# Designing a minibinder for an Enterobacterales HAD hydrolase-like protein

Target, HAD hydrolase-like protein: MHCKALLFDLDGTLVTSLNFVEHSWTRWAEMHGLCALEVRNFLHGKPAISTLRHFLPQASEAELHHQFLALEEYEATHTEGIEALPGASTFLTRLNELEIPWGIVTSGSMKVAAARIRQTGLPLPPS

Starting binder: MKIYELDLGDGPRLLTLLVPDDTSDERVEEIARREVLALFPDEVREVDAEQDGNRITVTIERR

Predicted structure:
């Protein structure tokens, strides 16, 4: 029991980043001449690489990796306006006070996650 | 805290995990398998996870 940890998603669970995710993919879709609505309807709940493969089925793995890194860099540098969801910081602080272990799982890189945590001031998992 | 990156084979990162320092290697692998299965609920029959430092290499067996 004490070795188990609660795991929270970051985007859309602890911080208000879903619009930023959709904006990043809309921008990407437009750059590739793709329908932004179709991309946005497909992307949620999937790893970014799955979305890239779906919409660029002829792309090499090297090209897909390039697109993946470009999306992550864009998201890591565009955090203005992202906020902690109501009650998230208070709740996580309370978990730390109660010594209840918790963690974060995210489909984003550590760079993107760190940028969003810094922007919002979320507490970190305990050491 | 400990940070793990879950990669699909030699391919791209699927997930990043941020967990408490006292999370055992065995528990981290259990978490990794569970979270990868959740990403591919209709496509994957089994997930295997191999840890090497902060990297977890996952192999999936498709349906």
């Amino acid at each position: 029991m004490h070795c188990k940890a609660l795991l929270f998603d970051l985007d859309g669970t602890l911080v208000t980043s879903l619009n930023f995710v959709e904006h990043s993919w809309t921008r990407w879709a437009e750059m590739h001449g793709l329908c932004a609505l179709e991309v946005r309807n497909f992307l949620h709940g999937k790893p970014a690489i799955s979305t890239l493969r779906h919409f660029l089925p002829q792309a090499s793995e090297a090209e897909l990796h390039h697109q993946f890194l470009a999306l992550e860099e864009y998201e890591a540098t565009h955090t203005e306006g992202i906020e902690a969801l109501p009650g998230a910081s208070t709740f996580l602080t309370r978990l730390n006070e109660l010594e209840i272990p918790w963690g974060i799982v995210t489909s984003g890189s550590m760079k993107v996650a760190a940028a969003r945590i810094r922007q919002t001031g979320l507490p970190l998992p305990p050491s | 805290m400990k940070i793990y990156e879950l990669d699909l084979g030699d391919g791209p990162r699927l997930l990043t995990l941020l967990v408490p320092d006292d999370t055992s290697d065995e528990r981290v692998e259990e978490i990794a398998r569970r979270e990868v299965l959740a990403l591919f609920p209709d496509e994957v029959r089994e997930v295997d996870a191999e840890q090497d430092g902060n990297r977890i290499t996952v192999t999936i067996e498709r349906r």

All structures and binding effects here come from computation, not measurement.

## The binder's second strand and its surroundings

Does changing binder leucine 14 to histidine cost predicted affinity?

Result: Yes, a great deal, so the starting design remains the reference, the best design so far. Leu14 lightly touches target Pro47, Ile49, Thr106 and Ser107, whereas the mutant cannot be placed reliably. A polar ring may suit this partly hydrophobic patch poorly.

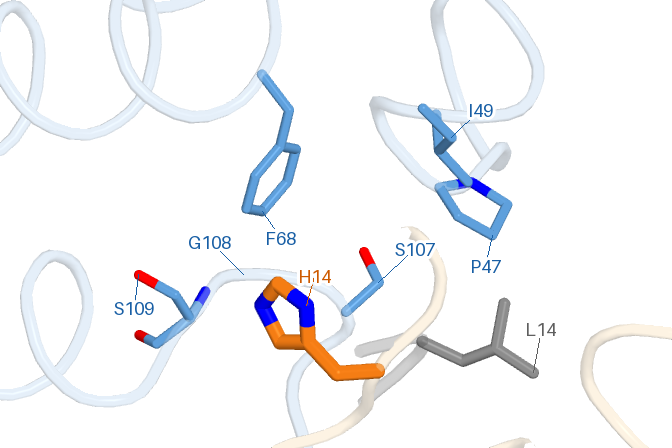
Leucine 14 to histidine near target Pro47, Ile49 and Phe68, with the old side chain gray, the new one orange and target residues blue. Only one of the repeated predictions is pictured each time, with dashes for its possible hydrogen bonds; the text goes by what most predictions agree on, which may be fewer bonds.

Does valine 19 to leucine make the binder bind better?

Result: Yes, predicted binding goes up, and this mutant becomes the reference. Val19, on the second strand, has no consistent contact, while Leu19 just reaches target Leu7, Gly103 and Pro125. The extra carbon probably helps fill a nonpolar gap.

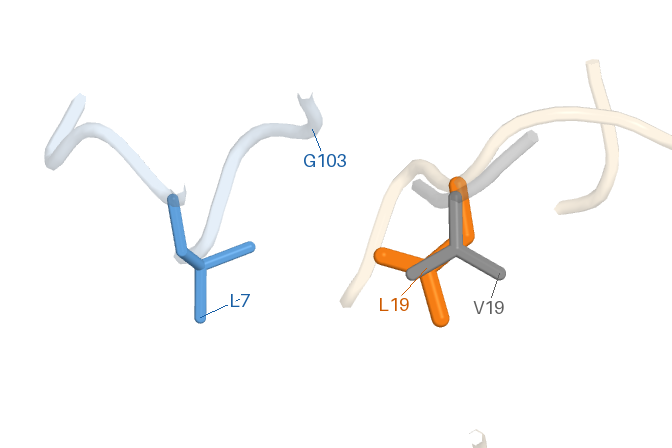
Valine 19 to leucine beside target Leu7 and Gly103.

How do leucine 18 to phenylalanine and leucine 39 to asparagine together affect the binder's recognition of the target?

Result: Predicted recognition looks essentially the same, and neither replacement is kept. Phe18 retains leucine's backbone hydrogen bond and packing with target Ile104, adding Ala113 and Ile117. In the binder's first helix, position 39 trades packing against target Pro47 for glancing contact with Gly45 and Val105. Binder Phe40 and Glu43 now meet target Lys46, and Glu43 hydrogen-bonds to target Ser50, so gains and losses may cancel.

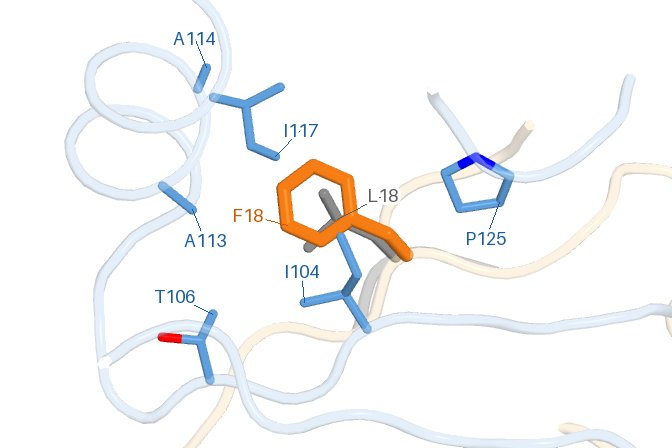
Leucine 18 to phenylalanine among target Ile104, Ala113 and Ile117.

True or false: with Leu19 in place, changing binder leucine 14 to histidine loosens binding.

Result: True, predicted binding is far weaker, and the reference stands. Leu14 rests against target Pro47, but His14 lies against Phe68 and Ser109. Neighbouring binder Arg13 loses its salt bridge to target Glu72 and its hydrogen bonds to the Ser107 and Gly108 backbone, suggesting that histidine unsettles this end of the strand.

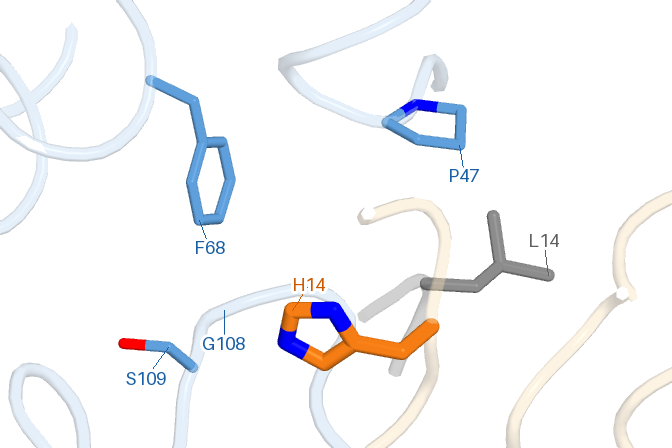
Leucine 14 to histidine near target Pro47, Phe68 and Ser109.

If leucine 18 were changed to tyrosine, would the binder be stronger or weaker?

Result: Weaker, by prediction, so Leu18 stays. Tyr18 keeps the contacts with target Ile104 and adds Ala113 and Ile117, while binder Arg27 meets target Lys4. However, binder Arg13 loses its packing against target Gly108 and its hydrogen bonds to Ser107 and Gly108. Tyrosine's hydroxyl may be awkward to accommodate among nonpolar side chains.

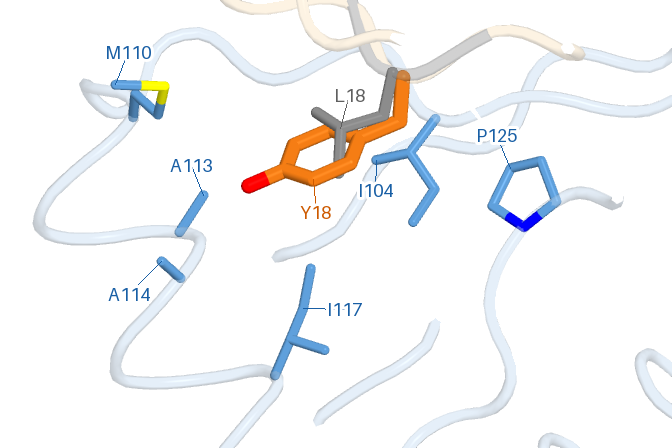
Leucine 18 to tyrosine among target Ile104, Ala113 and Ile117.

Would leucine 18 to phenylalanine alone make the binder a stronger or weaker candidate?

Result: Neither; it seems equivalent in the prediction and is not adopted. The ring again adds target Ala113 and Ile117 to the Ile104 contacts, while binder Leu14 loses its packing against target Pro47. A gain at one end of the strand may be offset at the other.

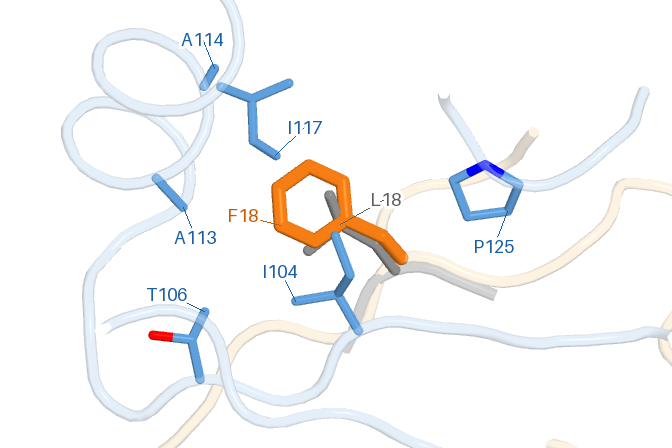
Leucine 18 to phenylalanine near target Ile104, Ala113 and Ile117.

## The binder's strands near target Met110

Does the binder lose affinity with isoleucine 3 to valine?

Result: No, it gains predicted affinity and becomes the reference. Both side chains pack against target Met110 from the binder's first strand. Valine is one carbon smaller and similarly branched, but the contacts do not explain its advantage.

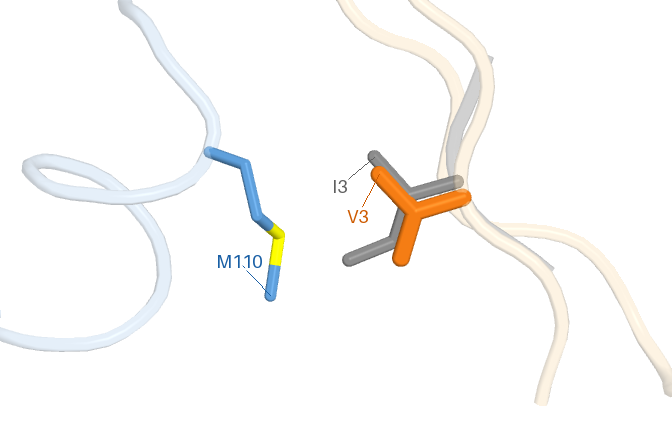
Isoleucine 3 to valine beside target Met110.

With Val3 in place, does leucine 18 to phenylalanine make the binder bind better?

Result: No, it is predicted to bind worse and is set aside. Leu18 now packs against target Met110 as well as Ile104, and phenylalanine exchanges Met110 for Ala113 and Ile117. Binder Glu5 picks up Met110, but binder Arg13 loses its hydrogen bond to target Ser107 and its packing against Gly108. The cost of the ring appears to depend on the surrounding sequence.

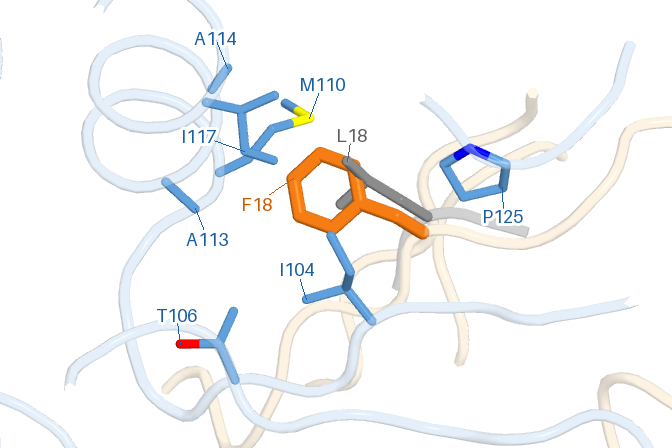
Leucine 18 to phenylalanine among target Ile104, Met110, Ala113 and Ile117.

What happens to recognition when the binder carries both threonine 16 to tryptophan and arginine 34 to tryptophan?

Result: Predicted recognition suffers badly, and both are dropped. Thr16 pairs backbone to backbone with target Thr106, hydrogen-bonds to the Gly108 backbone and packs against Thr106 and Met110. Arg34, in the first helix, only grazes target Leu7. The mutant has no dependable binding position. Crowding at position 16 is plausible, although neither replacement is tested alone.

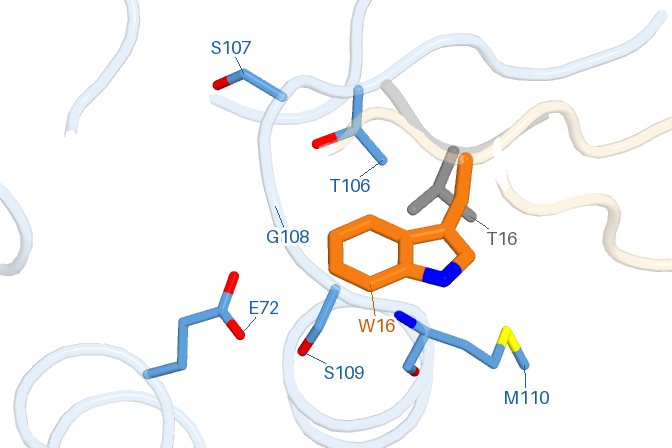
Threonine 16 to tryptophan, overlaid on the reference pose, near target Thr106, Gly108 and Met110.

## The binder's N-terminus, second strand and first helix

True or false: a binder with methionine 1 to glycine and leucine 18 to aspartate binds less tightly than the reference.

Result: True, far less tightly by prediction, and neither is kept. Met1 packs against target Leu124 and Pro125, and Leu18 against Ile104 and Met110, but the mutant gives no convincing complex. Glycine removes one hydrophobic side chain and aspartate replaces another with a charge; either could be responsible.

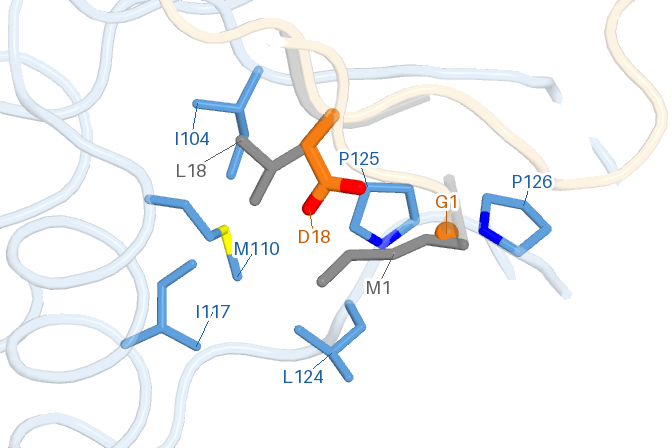
Methionine 1 to glycine and leucine 18 to aspartate, overlaid on the reference pose, near target Ile104, Met110, Leu124 and Pro125.

If leucine 19 to methionine and arginine 27 to glutamate were made together, would the binder be stronger or weaker?

Result: Stronger, as modelled, and this mutant becomes the reference. Met19 keeps light contact with target Leu7, Gly103 and Pro125 and also brushes Ala5. In the first helix, Arg27 only skims target Ala5, whereas Glu27 hydrogen-bonds to its backbone and packs against Lys4. Binder Phe40 also gains target Pro47. Methionine's flexibility and a negative charge near lysine could each help, but their shares cannot be separated.

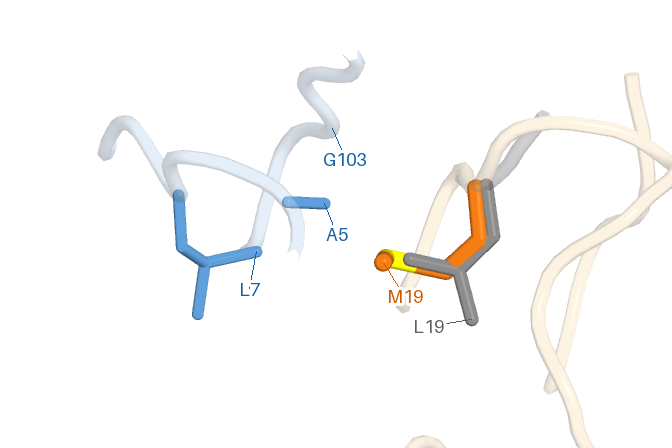
Leucine 19 to methionine beside target Ala5, Leu7 and Gly103.

Would methionine 1 to alanine make the binder a stronger or weaker candidate?

Result: Weaker, the prediction suggests, so Met1 stays. Alanine holds target Pro125 but no longer reaches Leu124. Binder Leu18 and Pro20 gain contact with Pro125, and Leu18 leaves target Met110. This rearrangement apparently fails to make up for the long hydrophobic side chain.

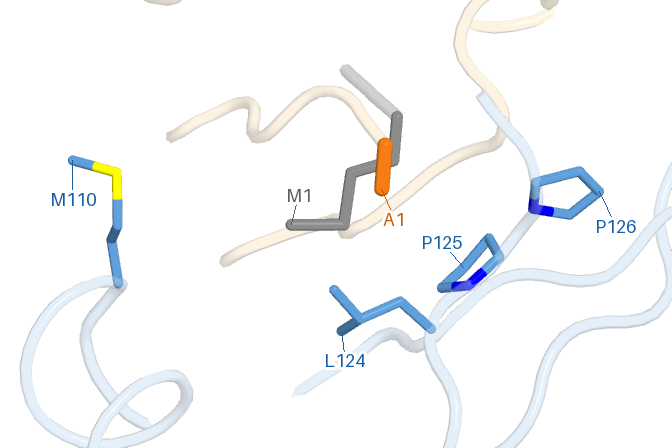
Methionine 1 to alanine beside target Leu124 and Pro125.

Does the binder lose affinity with glutamate 27 to threonine?

Result: No, predicted affinity is preserved, though the reference keeps Glu27. Threonine gives up the packing against target Lys4 and the hydrogen bond to Ala5, forming nothing lasting instead. Those contacts therefore seem dispensable, and the earlier gain may owe more to Met19 or to removing arginine.

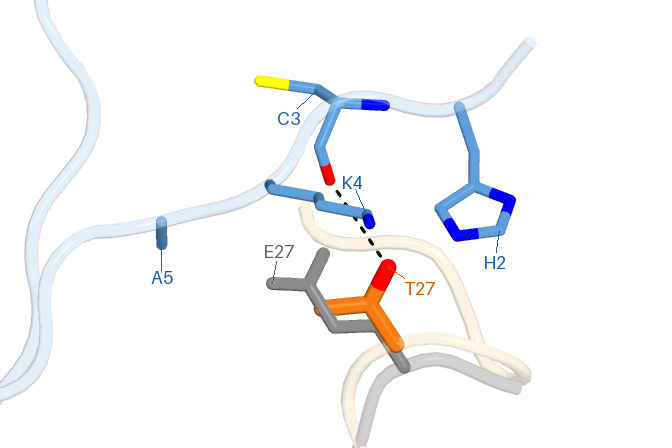
Glutamate 27 to threonine near target Lys4 and Ala5.

## The second strand and its flanking loops

Does aspartate 21 to glutamate make the binder bind better?

Result: No, computed binding stays about the same, and Asp21 remains. Both loop residues pair backbone to backbone with target Pro126 and pack against Ser127. A main-chain bond probably gains little from a longer side chain of the same charge.

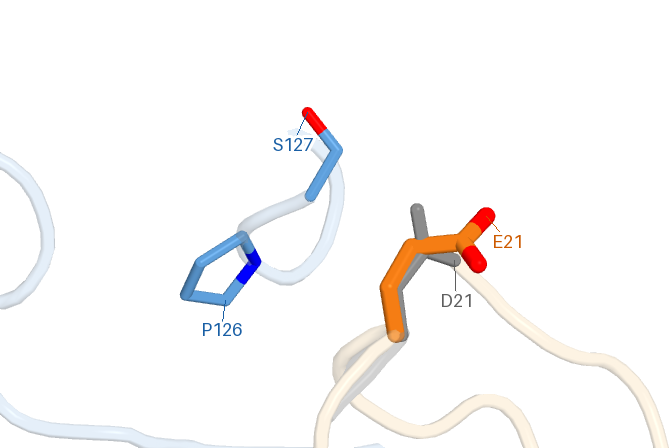
Aspartate 21 to glutamate beside target Pro126 and Ser127.

How does changing binder proline 12 to isoleucine affect recognition?

Result: Modelled recognition is essentially unchanged, and Pro12 stays. Either loop residue lies against target Ile49 and Phe68, although the mutant loses the contact between binder Phe40 and target Pro47. Nonpolar surface may matter more here than proline's rigidity.

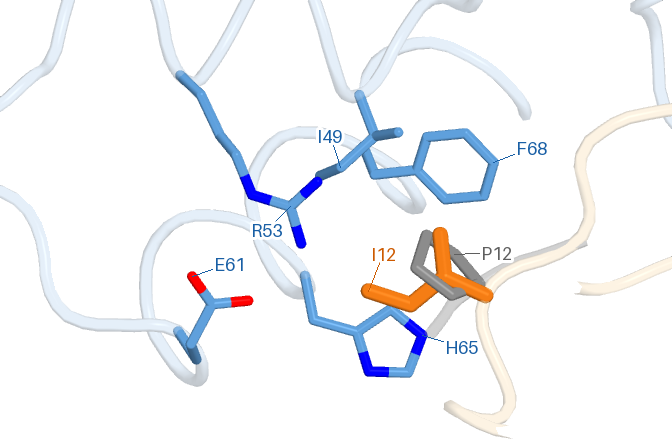
Proline 12 to isoleucine near target Ile49, His65 and Phe68.

True or false: changing binder leucine 18 to glutamate tightens binding.

Result: False; predicted binding is far weaker, and the reference holds. Leu18 sits against target Ile104 and Met110, while the mutant finds no reliable placement. Burying a carboxylate there is probably costly, which also fits the earlier mutant containing Asp18.

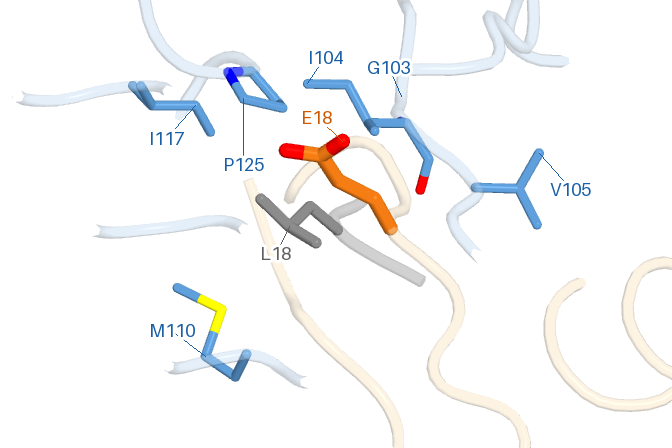
Leucine 18 to glutamate, overlaid on the reference pose, among target Ile104, Met110 and Ile117.

If leucine 18 were changed to methionine, would the binder be stronger or weaker?

Result: Neither; predicted binding is comparable, and leucine is retained. Met18 preserves the backbone bond to target Ile104 and the packing against Ile104 and Met110. It adds Ile117, while binder Phe40 loses target Pro47. A flexible nonpolar chain seems an adequate substitute.

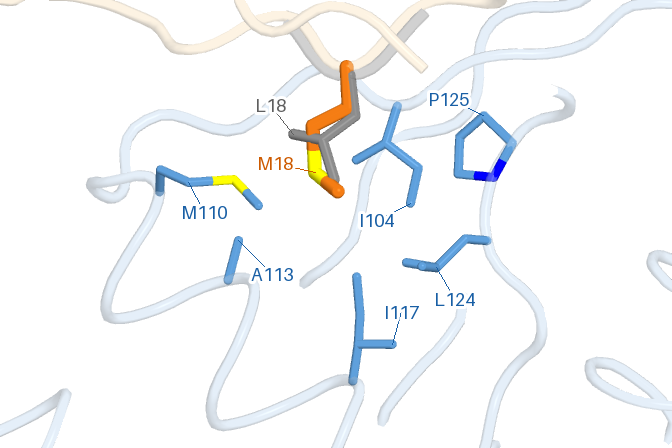
Leucine 18 to methionine among target Ile104, Met110 and Ile117.

Would arginine 13 to proline plus leucine 18 to phenylalanine make the binder a stronger or weaker candidate?

Result: Neither; the prediction is about equal, and the pair is not adopted. Pro13 gives up the salt bridge to target Glu72 and the hydrogen bond to Ser107, keeps Ser109 and adds Phe68. Phe18 again swaps target Met110 for Ala113 and Ile117. Binder Glu5 and Thr16 gain hydrogen bonds to the Met110 backbone, while binder Glu35 and Phe40 lose target Leu7 and Pro47, respectively. Arginine's polar contacts appear replaceable, at least in this combination.

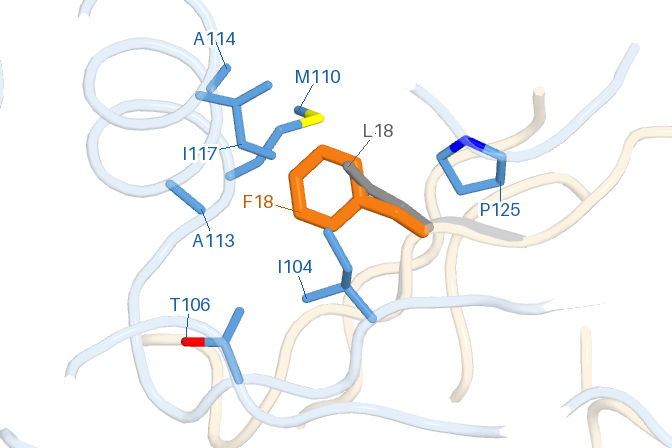
Leucine 18 to phenylalanine near target Ile104, Met110, Ala113 and Ile117.

Does the binder lose affinity with proline 20 to isoleucine?

Result: Yes, predicted affinity falls sharply, and Pro20 stays. Just beyond the second strand, proline nestles against target Pro101, Trp102 and Pro126, whereas the mutant yields no trustworthy complex. Isoleucine is also nonpolar, so proline's compact shape or its restraint of the backbone probably matters.

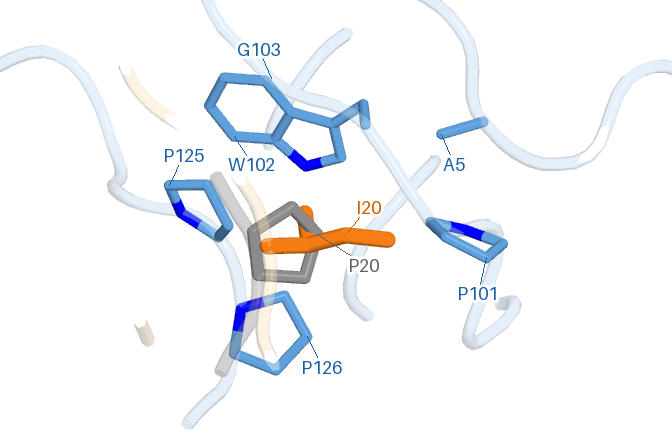
Proline 20 to isoleucine, overlaid on the reference pose, near target Pro101, Trp102 and Pro126.

## The whole interface

The best design carries isoleucine 3 to valine, valine 19 to methionine (by way of leucine) and arginine 27 to glutamate. It is predicted to bind far better than the start, with a confidently modelled interface.

Final binder: MKVYELDLGDGPRLLTLLMPDDTSDEEVEEIARREVLALFPDEVREVDAEQDGNRITVTIERR

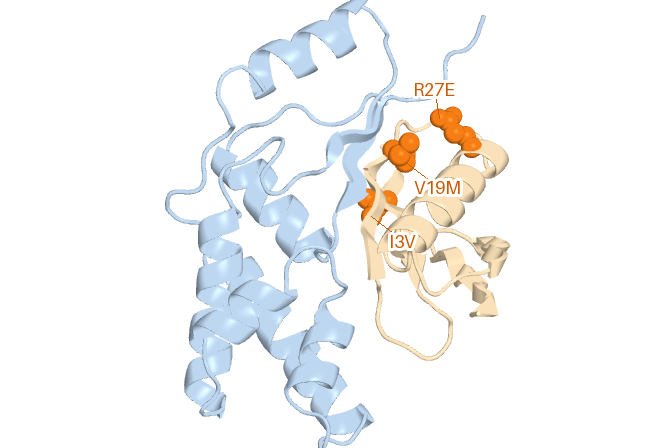
The final complex, with the target pale blue, the binder pale orange and side chains that differ from the start as orange spheres.

The predictions favor a binder whose second strand pairs with target Thr106 and Ile104 through the backbones of Thr16 and Leu18, with Leu15 and Leu17 covering target Val105. Around this core they favor nonpolar side chains: Leu14 against target Pro47, leucine or methionine at 18 against Ile104 and Met110, a compact valine at 3, a long Met1 reaching target Leu124, and something longer than valine at 19. Proline is preferred at 20, beside target Trp102. Binder positions 12, 21 and 27 tolerate the alternatives tried against Pro12, Asp21 and Glu27.

The predictions disfavor histidine at 14, a negative charge or tyrosine at 18, a shortened residue 1, isoleucine at 20, and tryptophans at 16 and 34 together. Phenylalanine at 18 reaches more of the target, yet never improves predicted binding.